Changes to a minibinder against a YCII-related domain-containing protein

The target was a YCII-related domain-containing protein from Bacillales, or possibly one domain of it.

Target sequence: MDGLQQYLYKIRLAPRLLDPANWTDKEHEIVGEHFRYLQKLLADNRLILAGRTQNMDETTFGIAIFLAESEEAARRVMENDPAVRQNVMTAELYPYRVALYNSEWE

Starting binder sequence: GEKKKRRVIVIYIAEDGEEEEVEVPEEEVKYRPEYPYKLLLIENDDGTFDVLLWHKYGLGPLFYVPNVTLEEARKIAKEVVEEVKEELKKQQ

Predicted structure:
């Protein structure tokens, strides 16, 4: 963990995809690729946690909390997310710090 | 193996709460716009299942429980289906 810092990126659907008429099979595939991208980060021990809110309205968002060597490296991780890169989701990067956690949560 | 076909049990849930269950290879799971939700039970190589709930227009799965037995997956699926039906009623 030496030299690794914590970052968060927050994601939302691109505004055009708030309209159901603008979804095609391609967008559905890209959201699937997005989930697999996060699973790879987890397998590589770079992901601390990822999740999404459970509300179904336009304010729903997701987060990924992860480790990177620098802000520049962290931004690359965010921008390489297939959903971000292909404009299915918008994303914002934040330096972060996990302050409390439950090591026995299951 | 390159052409490993993971079996998936898919429970499609319609706006009126009607369910359709199919079992297909993973690559044959279809997007079906008349079903706002689909619940997947995906068989892993070790015989455990991952349980995922998808909404047709979302950021990713609403629900994900990896590596449970089929019996556990079915219990989870029943509970999740009831929760989805309650959510669909609220949206009317």
């Amino acid at each position: 963990m030496d030299g690794l810092q914590q970052y968060l990126y927050k994601i939302r659907l691109a505004p055009r995809l708030l309209d159901p008429a603008n979804w095609t099979d391609k967008e559905h595939e890209i959201v699937g690729e997005h989930f697999r991208y996060l699973q790879k980060l987890l397998a590589d021990n770079r992901l601390i946690l990822a999740g999404r809110t459970q509300n179904m309205d336009e304010t729903t968002f997701g987060i990924a909390i992860f480790l990177a060597e620098s802000e520049e490296a962290a931004r690359r991780v965010m921008e390489n997310d297939p959903a971000v890169r292909q404009n299915v989701m918008t994303a914002e990067l934040y330096p972060y710090r996990v302050a409390l956690y439950n090591s026995e949560w299951e | 193996g390159e052409k490993k076909k993971r079996r998936v049990i898919v429970i499609y849930i319609a706006e009126d709460g009607e369910e359709e269950e199919v079992e297909v290879p993973e690559e044959e799971v279809k997007y079906r716009p008349e079903y706002p939700y689909k619940l997947l039970l995906i068989e892993n190589d070790d015989g455990t299942f991952d349980v995922l709930l998808w909404h047709k227009y979302g950021l990713g799965p609403l629900f994900y429980v990896p590596n449970v037995t089929l019996e556990e997956a079915r219990k989870i699926a029943k509970e999740v289906v009831e929760e989805v039906k309650e959510e669909l009623k609220k949206q009317q």

Every structure and every verdict on binding here came from computation, and none from experiment.

1. The starting binder, as the first incumbent, received Y31→H/L59→Q/L62→Y. Its Y31 had rested on target H28, L62 on target R52 and Q54, and L59 in a pocket lined by target R12, L13, T60, F61 and M89. The design came out far behind in the prediction. It could not be placed reliably on the target, and the loss could not be assigned to any one change.

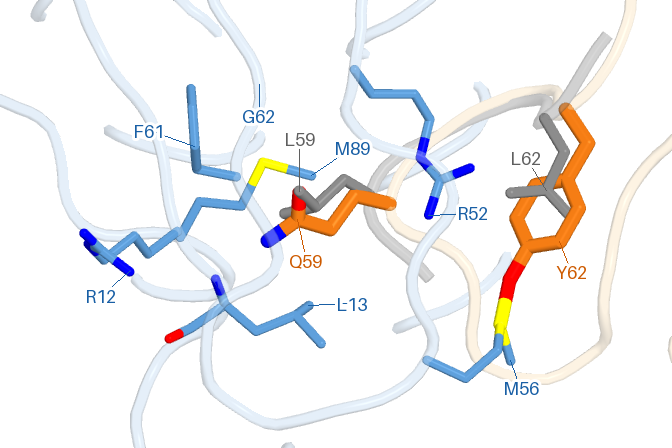
L59→Q/L62→Y near target L13, R52, F61 and M89, with old side chains gray, new ones orange and target residues blue. Only one of the repeated predictions is pictured each time, with dashes for its possible hydrogen bonds; only those that persist from model to model count as bonds in the text.

2. The change K56→I altered a binder loop residue whose backbone had hydrogen-bonded to target H28. It was computed to be strongly unfavorable, and no dependable pose emerged. Isoleucine branches close to the backbone and may have strained the loop in this sequence context.

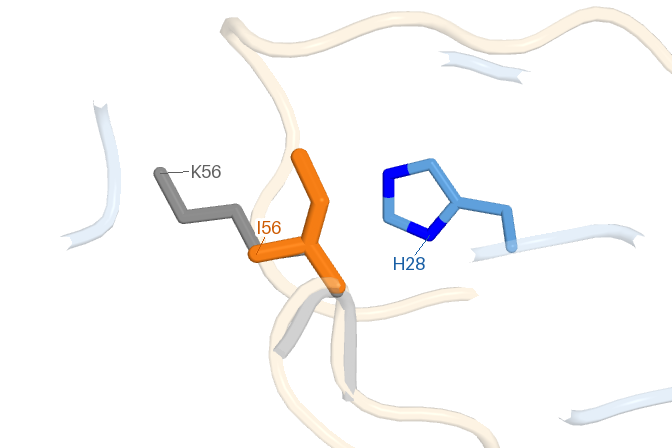
K56→I beside target H28, with the variant laid onto the earlier pose.

3. In the binder's fifth strand, Y64→F removed the hydroxyl from a tyrosine that had lain against target F35 and hydrogen-bonded to Q39. The prediction was about level, so the incumbent stayed. F64 still met F35 but lacked the bond, which apparently contributed little. Elsewhere, binder Y31 reached target W23, and binder K56 lost its bond to H28.

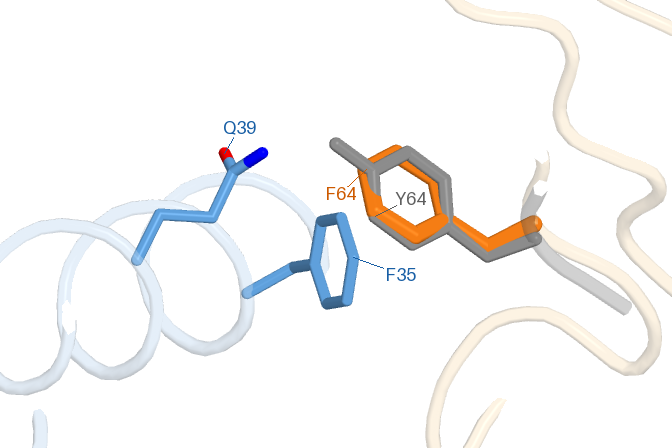
Y64→F with target F35 and Q39.

4. Y64→L replaced the same partner of target F35 and Q39 with a smaller, aliphatic side chain. This design came out behind, and its placement was uncertain. Since phenylalanine had been tolerated, the likely cost was the aromatic ring, which offers F35 a broader surface than leucine can.

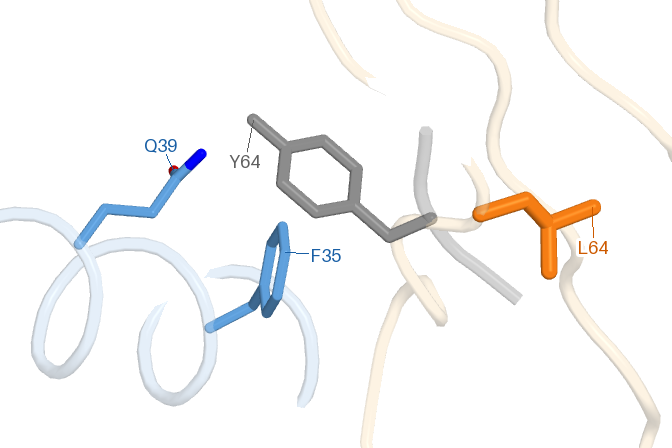
Y64→L, superimposed on the earlier pose, with target F35 and Q39.

5. Y57→F took the hydroxyl from a binder loop residue that had leaned on target P20 and W23. The change was computed to be roughly neutral and was not kept. F57 lay instead against target L13, L18, M56 and D57, and its backbone hydrogen-bonded to R52. The new contacts may simply have offset those given up.

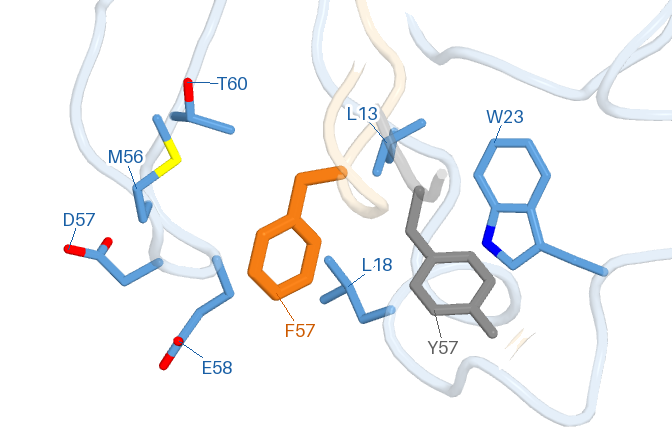
Y57→F among target L13, L18, W23, M56 and D57.

6. H55→Q/L62→S changed the binder's fourth and fifth strands, where H55 had touched target M56 and L62 had covered target R52 and Q54. The prediction put the pair far behind and yielded no trustworthy pose. Exchanging a ring and a leucine for an amide and a small hydroxyl side chain plausibly removed useful packing, although the effects were not separated.

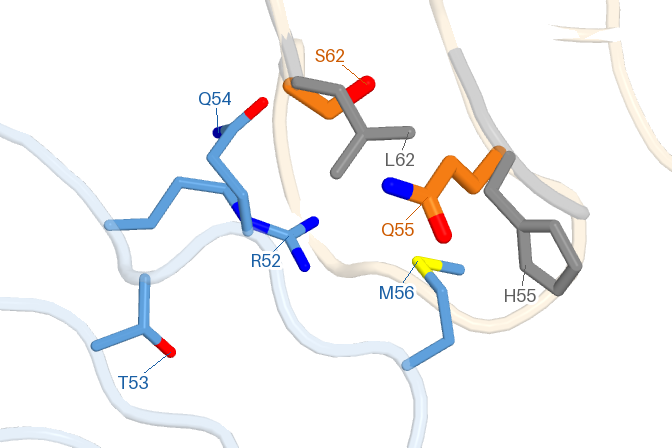
H55→Q/L62→S laid onto the earlier pose, near target R52, Q54 and M56.

7. H55→F exchanged the binder's imidazole beside target M56 for a nonpolar ring. The design came out ahead in the prediction and became the incumbent. F55 met the same methionine, so the gain probably reflected a better match to an existing partner: the polarizable, largely hydrophobic methionine side chain associates readily with a phenyl ring.

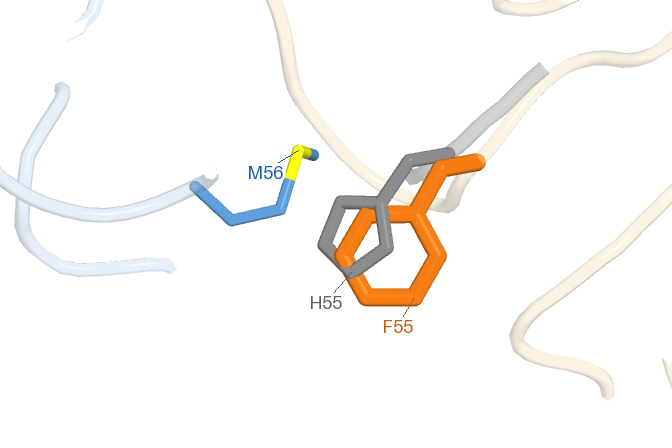
H55→F beside target M56.

8. With F55 carried forward, G58→E/L62→Y/Y64→F was introduced. Binder G58 had only grazed target L13, W23, V31 and R52, and L62 had by now only light contact with R52, Q54 and M56; Y64 still engaged F35 and Q39. The combination was computed to be unfavorable. E58 touched target W23 and V31 and hydrogen-bonded to H28, Y62 bonded to target R52 and the N55 backbone, and F64 kept F35. However, binder K56 lost its bond to H28, and binder Y57 left P20 and W23. The added polar contacts may not have repaid that rearrangement and the cost of shedding water.

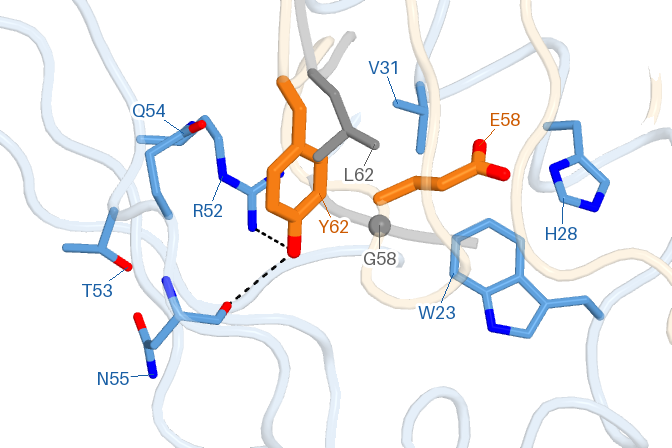
G58→E/L62→Y with target W23, H28, V31, R52 and N55.

9. L52→V/Y57→F/P61→E altered binder L52 and P61, both neighbors of target F35, along with the ring that had rested on target P20 and W23. The design fell far behind in the prediction, without a reliable pose. Y57→F alone had been neutral earlier, which cast suspicion on the shortened side chain or the new charge beside the nonpolar F35.

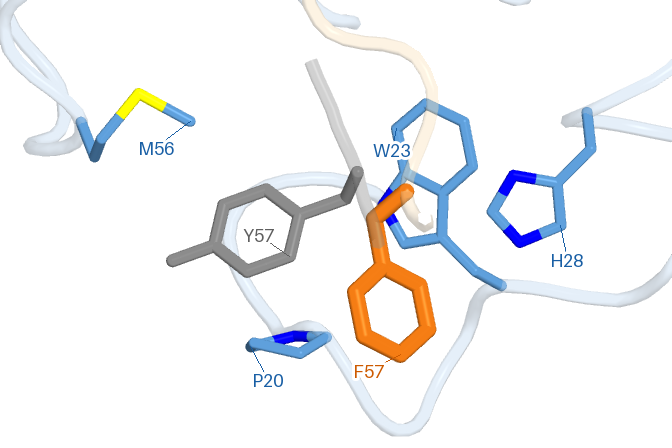
Y57→F laid onto the earlier pose, with target P20, W23, H28 and M56.

10. K56→I was made in the F55 incumbent, where the lysine's backbone still bonded to target H28. The computed result was strongly unfavorable, and the binder's position was unresolved. Phenylalanine next door was evidently not enough to accommodate the isoleucine.

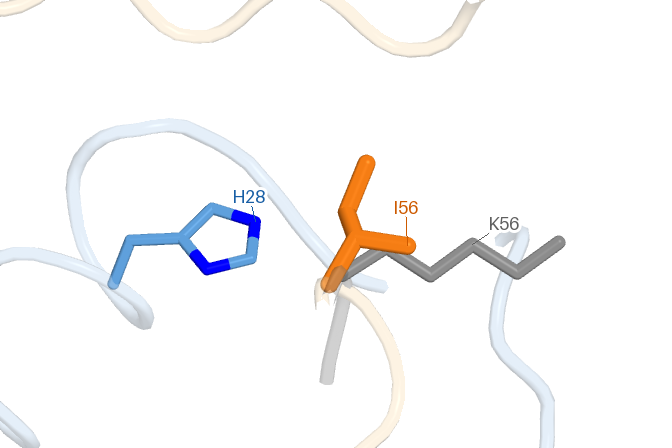
K56→I and target H28, with the variant superimposed on the earlier pose.

11. Y57→H put a smaller, more polar ring where the binder's tyrosine had met target P20 and W23. The prediction was essentially unchanged, and the incumbent was retained. H57 kept both partners. Together with design 5, this suggested that several kinds of aromatic ring could serve here.

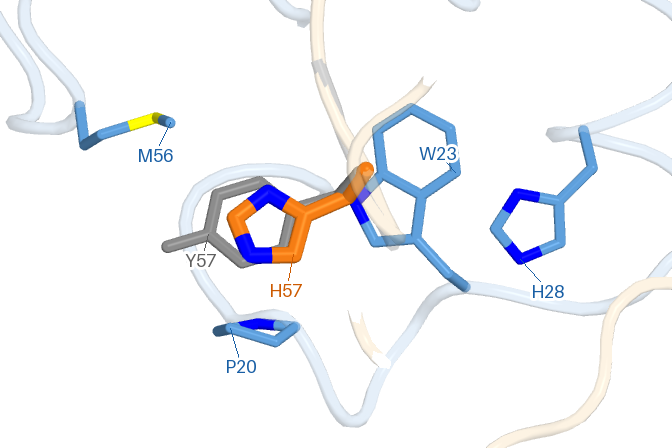
Y57→H near target P20, W23, H28 and M56.

12. G60→E added a charged side chain to a binder loop glycine whose backbone had hydrogen-bonded to target R52. It came out far behind in the prediction, and no credible pose was obtained. Although glutamate can pair with arginine, the loop may have depended on glycine's small size or conformational freedom.

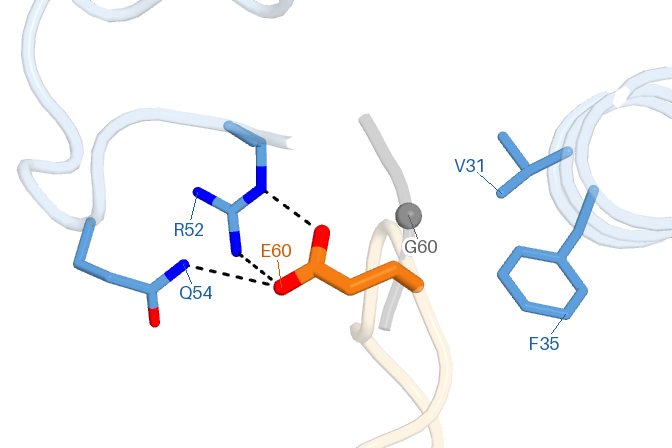
G60→E among target V31, F35, R52 and Q54.

13. Y31→W/G60→E paired that glutamate with a larger ring at binder position 31. The old residues had contacted target H28 and R52, respectively. The design was computed to be unfavorable. In a shifted pose, E60 formed a salt bridge with target R52 and a hydrogen bond to Q54, the W31 backbone bonded to target E29, and binder E26 paired with target R36. Binder F55 lost M56, however, and Y57 lost P20 and W23. The new charge pairs seemingly did not compensate for the packing surrendered.

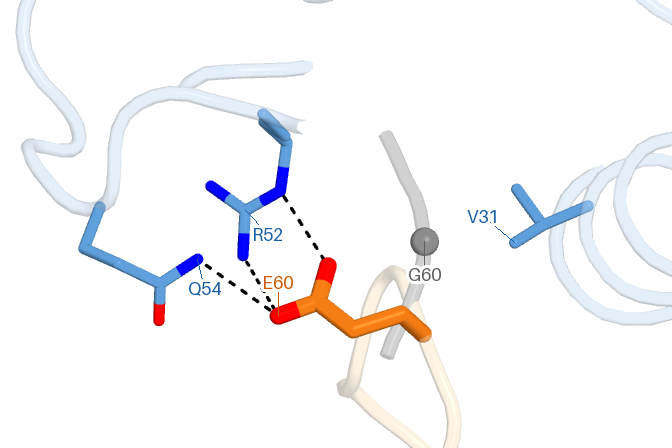
G60→E with target V31, R52 and Q54.

14. L52→M/F55→M placed methionines in the binder's fourth strand, at the contacts with target F35 and M56, respectively. The pair came out behind in the prediction. Each methionine kept its predecessor's partner, so the contacts did not explain the result. One possibility was the cost of ordering more flexible side chains.

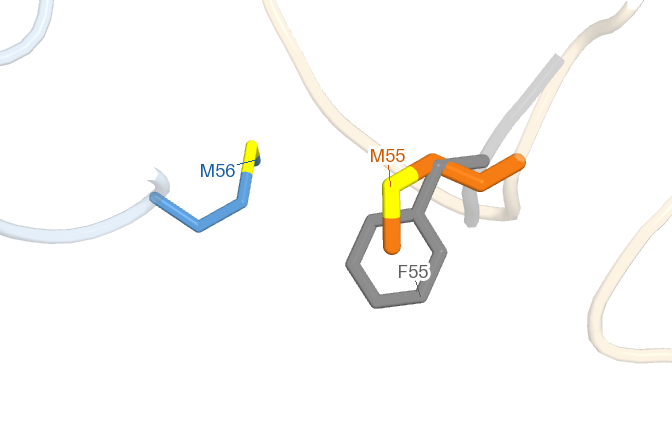
F55→M beside target M56.

15. Y31→Q/L59→Y removed the binder's ring from target H28 and enlarged the leucine seated among target R12, L13, T60, F61 and M89. The changes were computed to be highly unfavorable and left the pose in doubt. Tyrosine may have been too bulky for the pocket, but a contribution from position 31 could not be excluded.

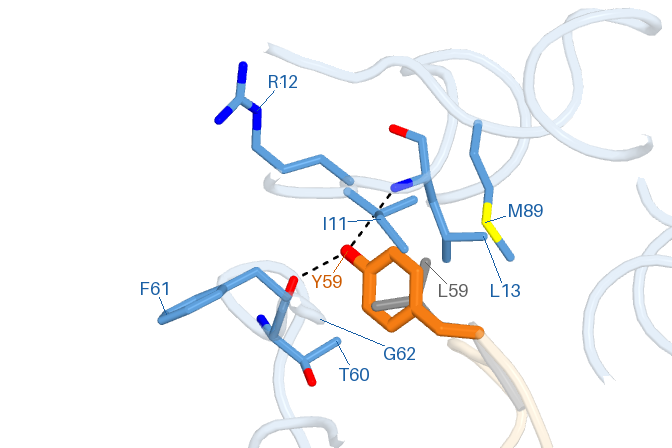
L59→Y among target R12, L13, T60, F61 and M89.

16. W54→F/G60→A shrank the binder's fourth-strand ring on target V31 and added a methyl group to the glycine bonded to target R52. The prediction placed this design behind. The binder shifted, with F54 touching target H28 and V31, and A60 touching R52 without the backbone bond. Binder L52 left F35, while Y31 moved from target H28 to P20 and A21. This again fitted a preference for glycine, though the smaller ring may have shared responsibility.

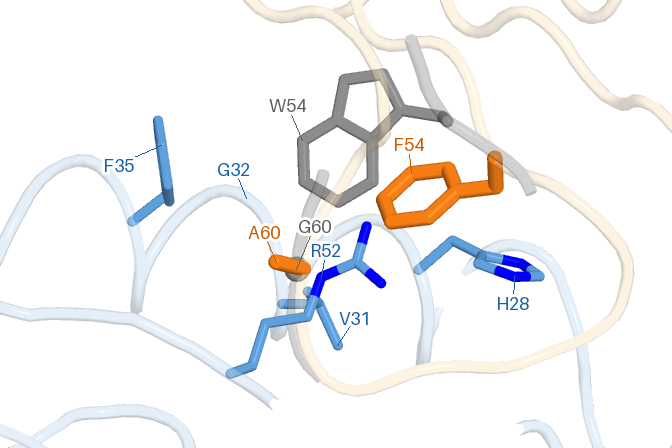
W54→F/G60→A with target H28, V31, F35 and R52.

17. L59→Q, on its own, put an amide where the binder's leucine had contacted target R12, L13, T60, F61 and M89. It was computed to be unfavorable. Q59 kept most of that packing and hydrogen-bonded to target T60 and, through its own backbone, to H34. Burying a polar group among leucine, phenylalanine and methionine probably cost more than these bonds returned.

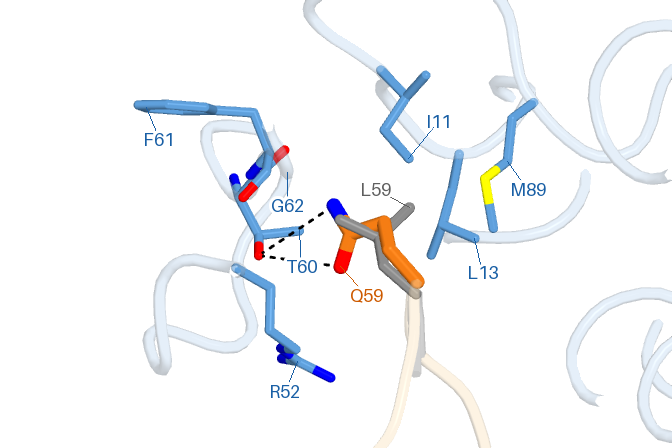
L59→Q surrounded by target L13, T60, F61 and M89.

18. V29→L/F55→N lengthened a binder loop residue that had made no consistent target contact and replaced the ring on target M56 with an amide. The design came out ahead in the prediction and became the incumbent. In a shifted pose, L29 reached target H28, while N55 kept M56 and hydrogen-bonded to R52. Binder K30 formed a salt bridge with target D25, and Y31 engaged D25 and W23. Binder K56 lost its bond to H28, and Y57 left P20 and W23. The new contacts apparently outweighed those losses, but neither change could be credited alone.

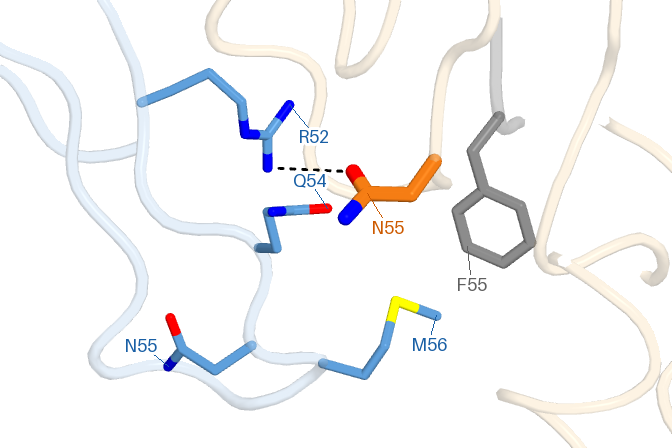
F55→N near target R52, Q54, N55 and M56.

19. With L29 carried forward, N55→F/K56→I/Y57→H changed consecutive binder residues that had all touched target M56. Binder N55 had also bonded to target R52, and Y57 had reached target L18, D57 and T60. The prediction put this design far ahead, and it replaced the incumbent. F55 lay on M56, I56 pressed against target H28 and restored the backbone bond, and H57 settled on P20 and W23. Binder Y31 gained packing on target T24 and D25 while leaving W23; the L29 contact and K30 salt bridge disappeared. Only L29 and H57 distinguished this sequence from design 10, so one or both presumably allowed the loop to accommodate isoleucine.

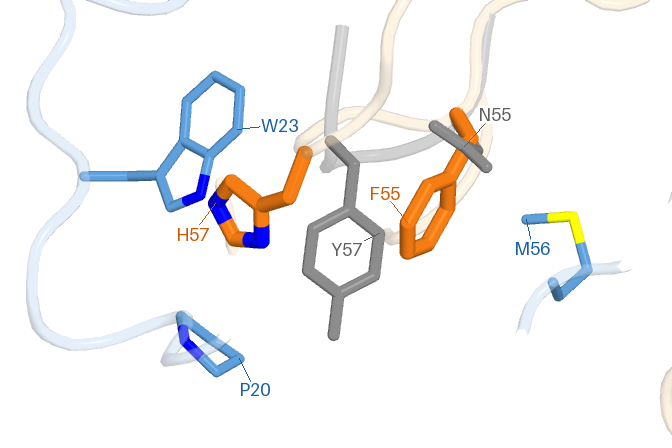
N55→F/Y57→H with target P20, W23 and M56, the old binder laid onto the new pose.

Design 19 was the best overall. It carried V29→L/H55→F/K56→I/Y57→H, came out far ahead of the starting binder in the prediction, and had a confidently modelled interface.

Final binder sequence: GEKKKRRVIVIYIAEDGEEEEVEVPEEELKYRPEYPYKLLLIENDDGTFDVLLWFIHGLGPLFYVPNVTLEEARKIAKEVVEEVKEELKKQQ

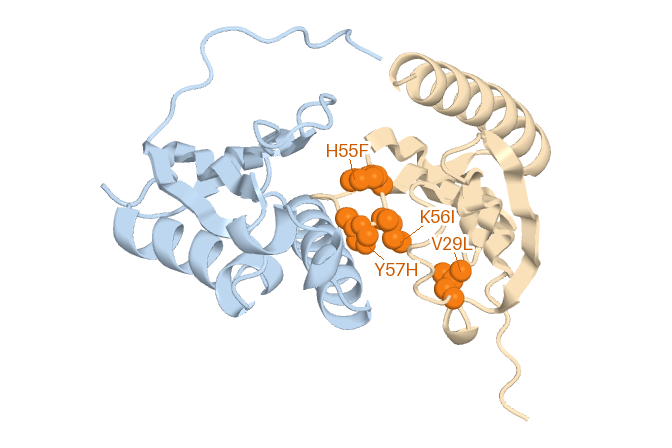
The final complex, with the target pale blue, the binder pale orange and the side chains that differ from the start as orange spheres.

The predictions favored a binder that covered this target's nonpolar surfaces while preserving close backbone contacts. Leucine was preferred at binder position 59, in the pocket around target L13, F61 and M89, and glycine at 60, bonded to target R52. Binder L52, P61 and an aromatic ring at 64 surrounded target F35, with the tyrosine hydroxyl dispensable. Binder W54 covered target V31, and L62 lay against target R52 and M56, although positions 52, 54, 61 and 62 were never changed alone.

Against target M56, the predictions favored phenylalanine over histidine at binder position 55, and asparagine also served alongside L29. Position 57 accepted tyrosine, phenylalanine or histidine, with the final histidine resting on target P20 and W23. Target H28 was held by binder Y31, K38 and I56, but that isoleucine appeared in a favorable design only together with L29 and H57. The changes to avoid, by these predictions, were a polar or possibly a bulky residue at 59, a side chain at 60, loss of the ring at 64, and isoleucine at 56 without its companions. Added hydrogen bonds and salt bridges were no assurance of better predicted binding.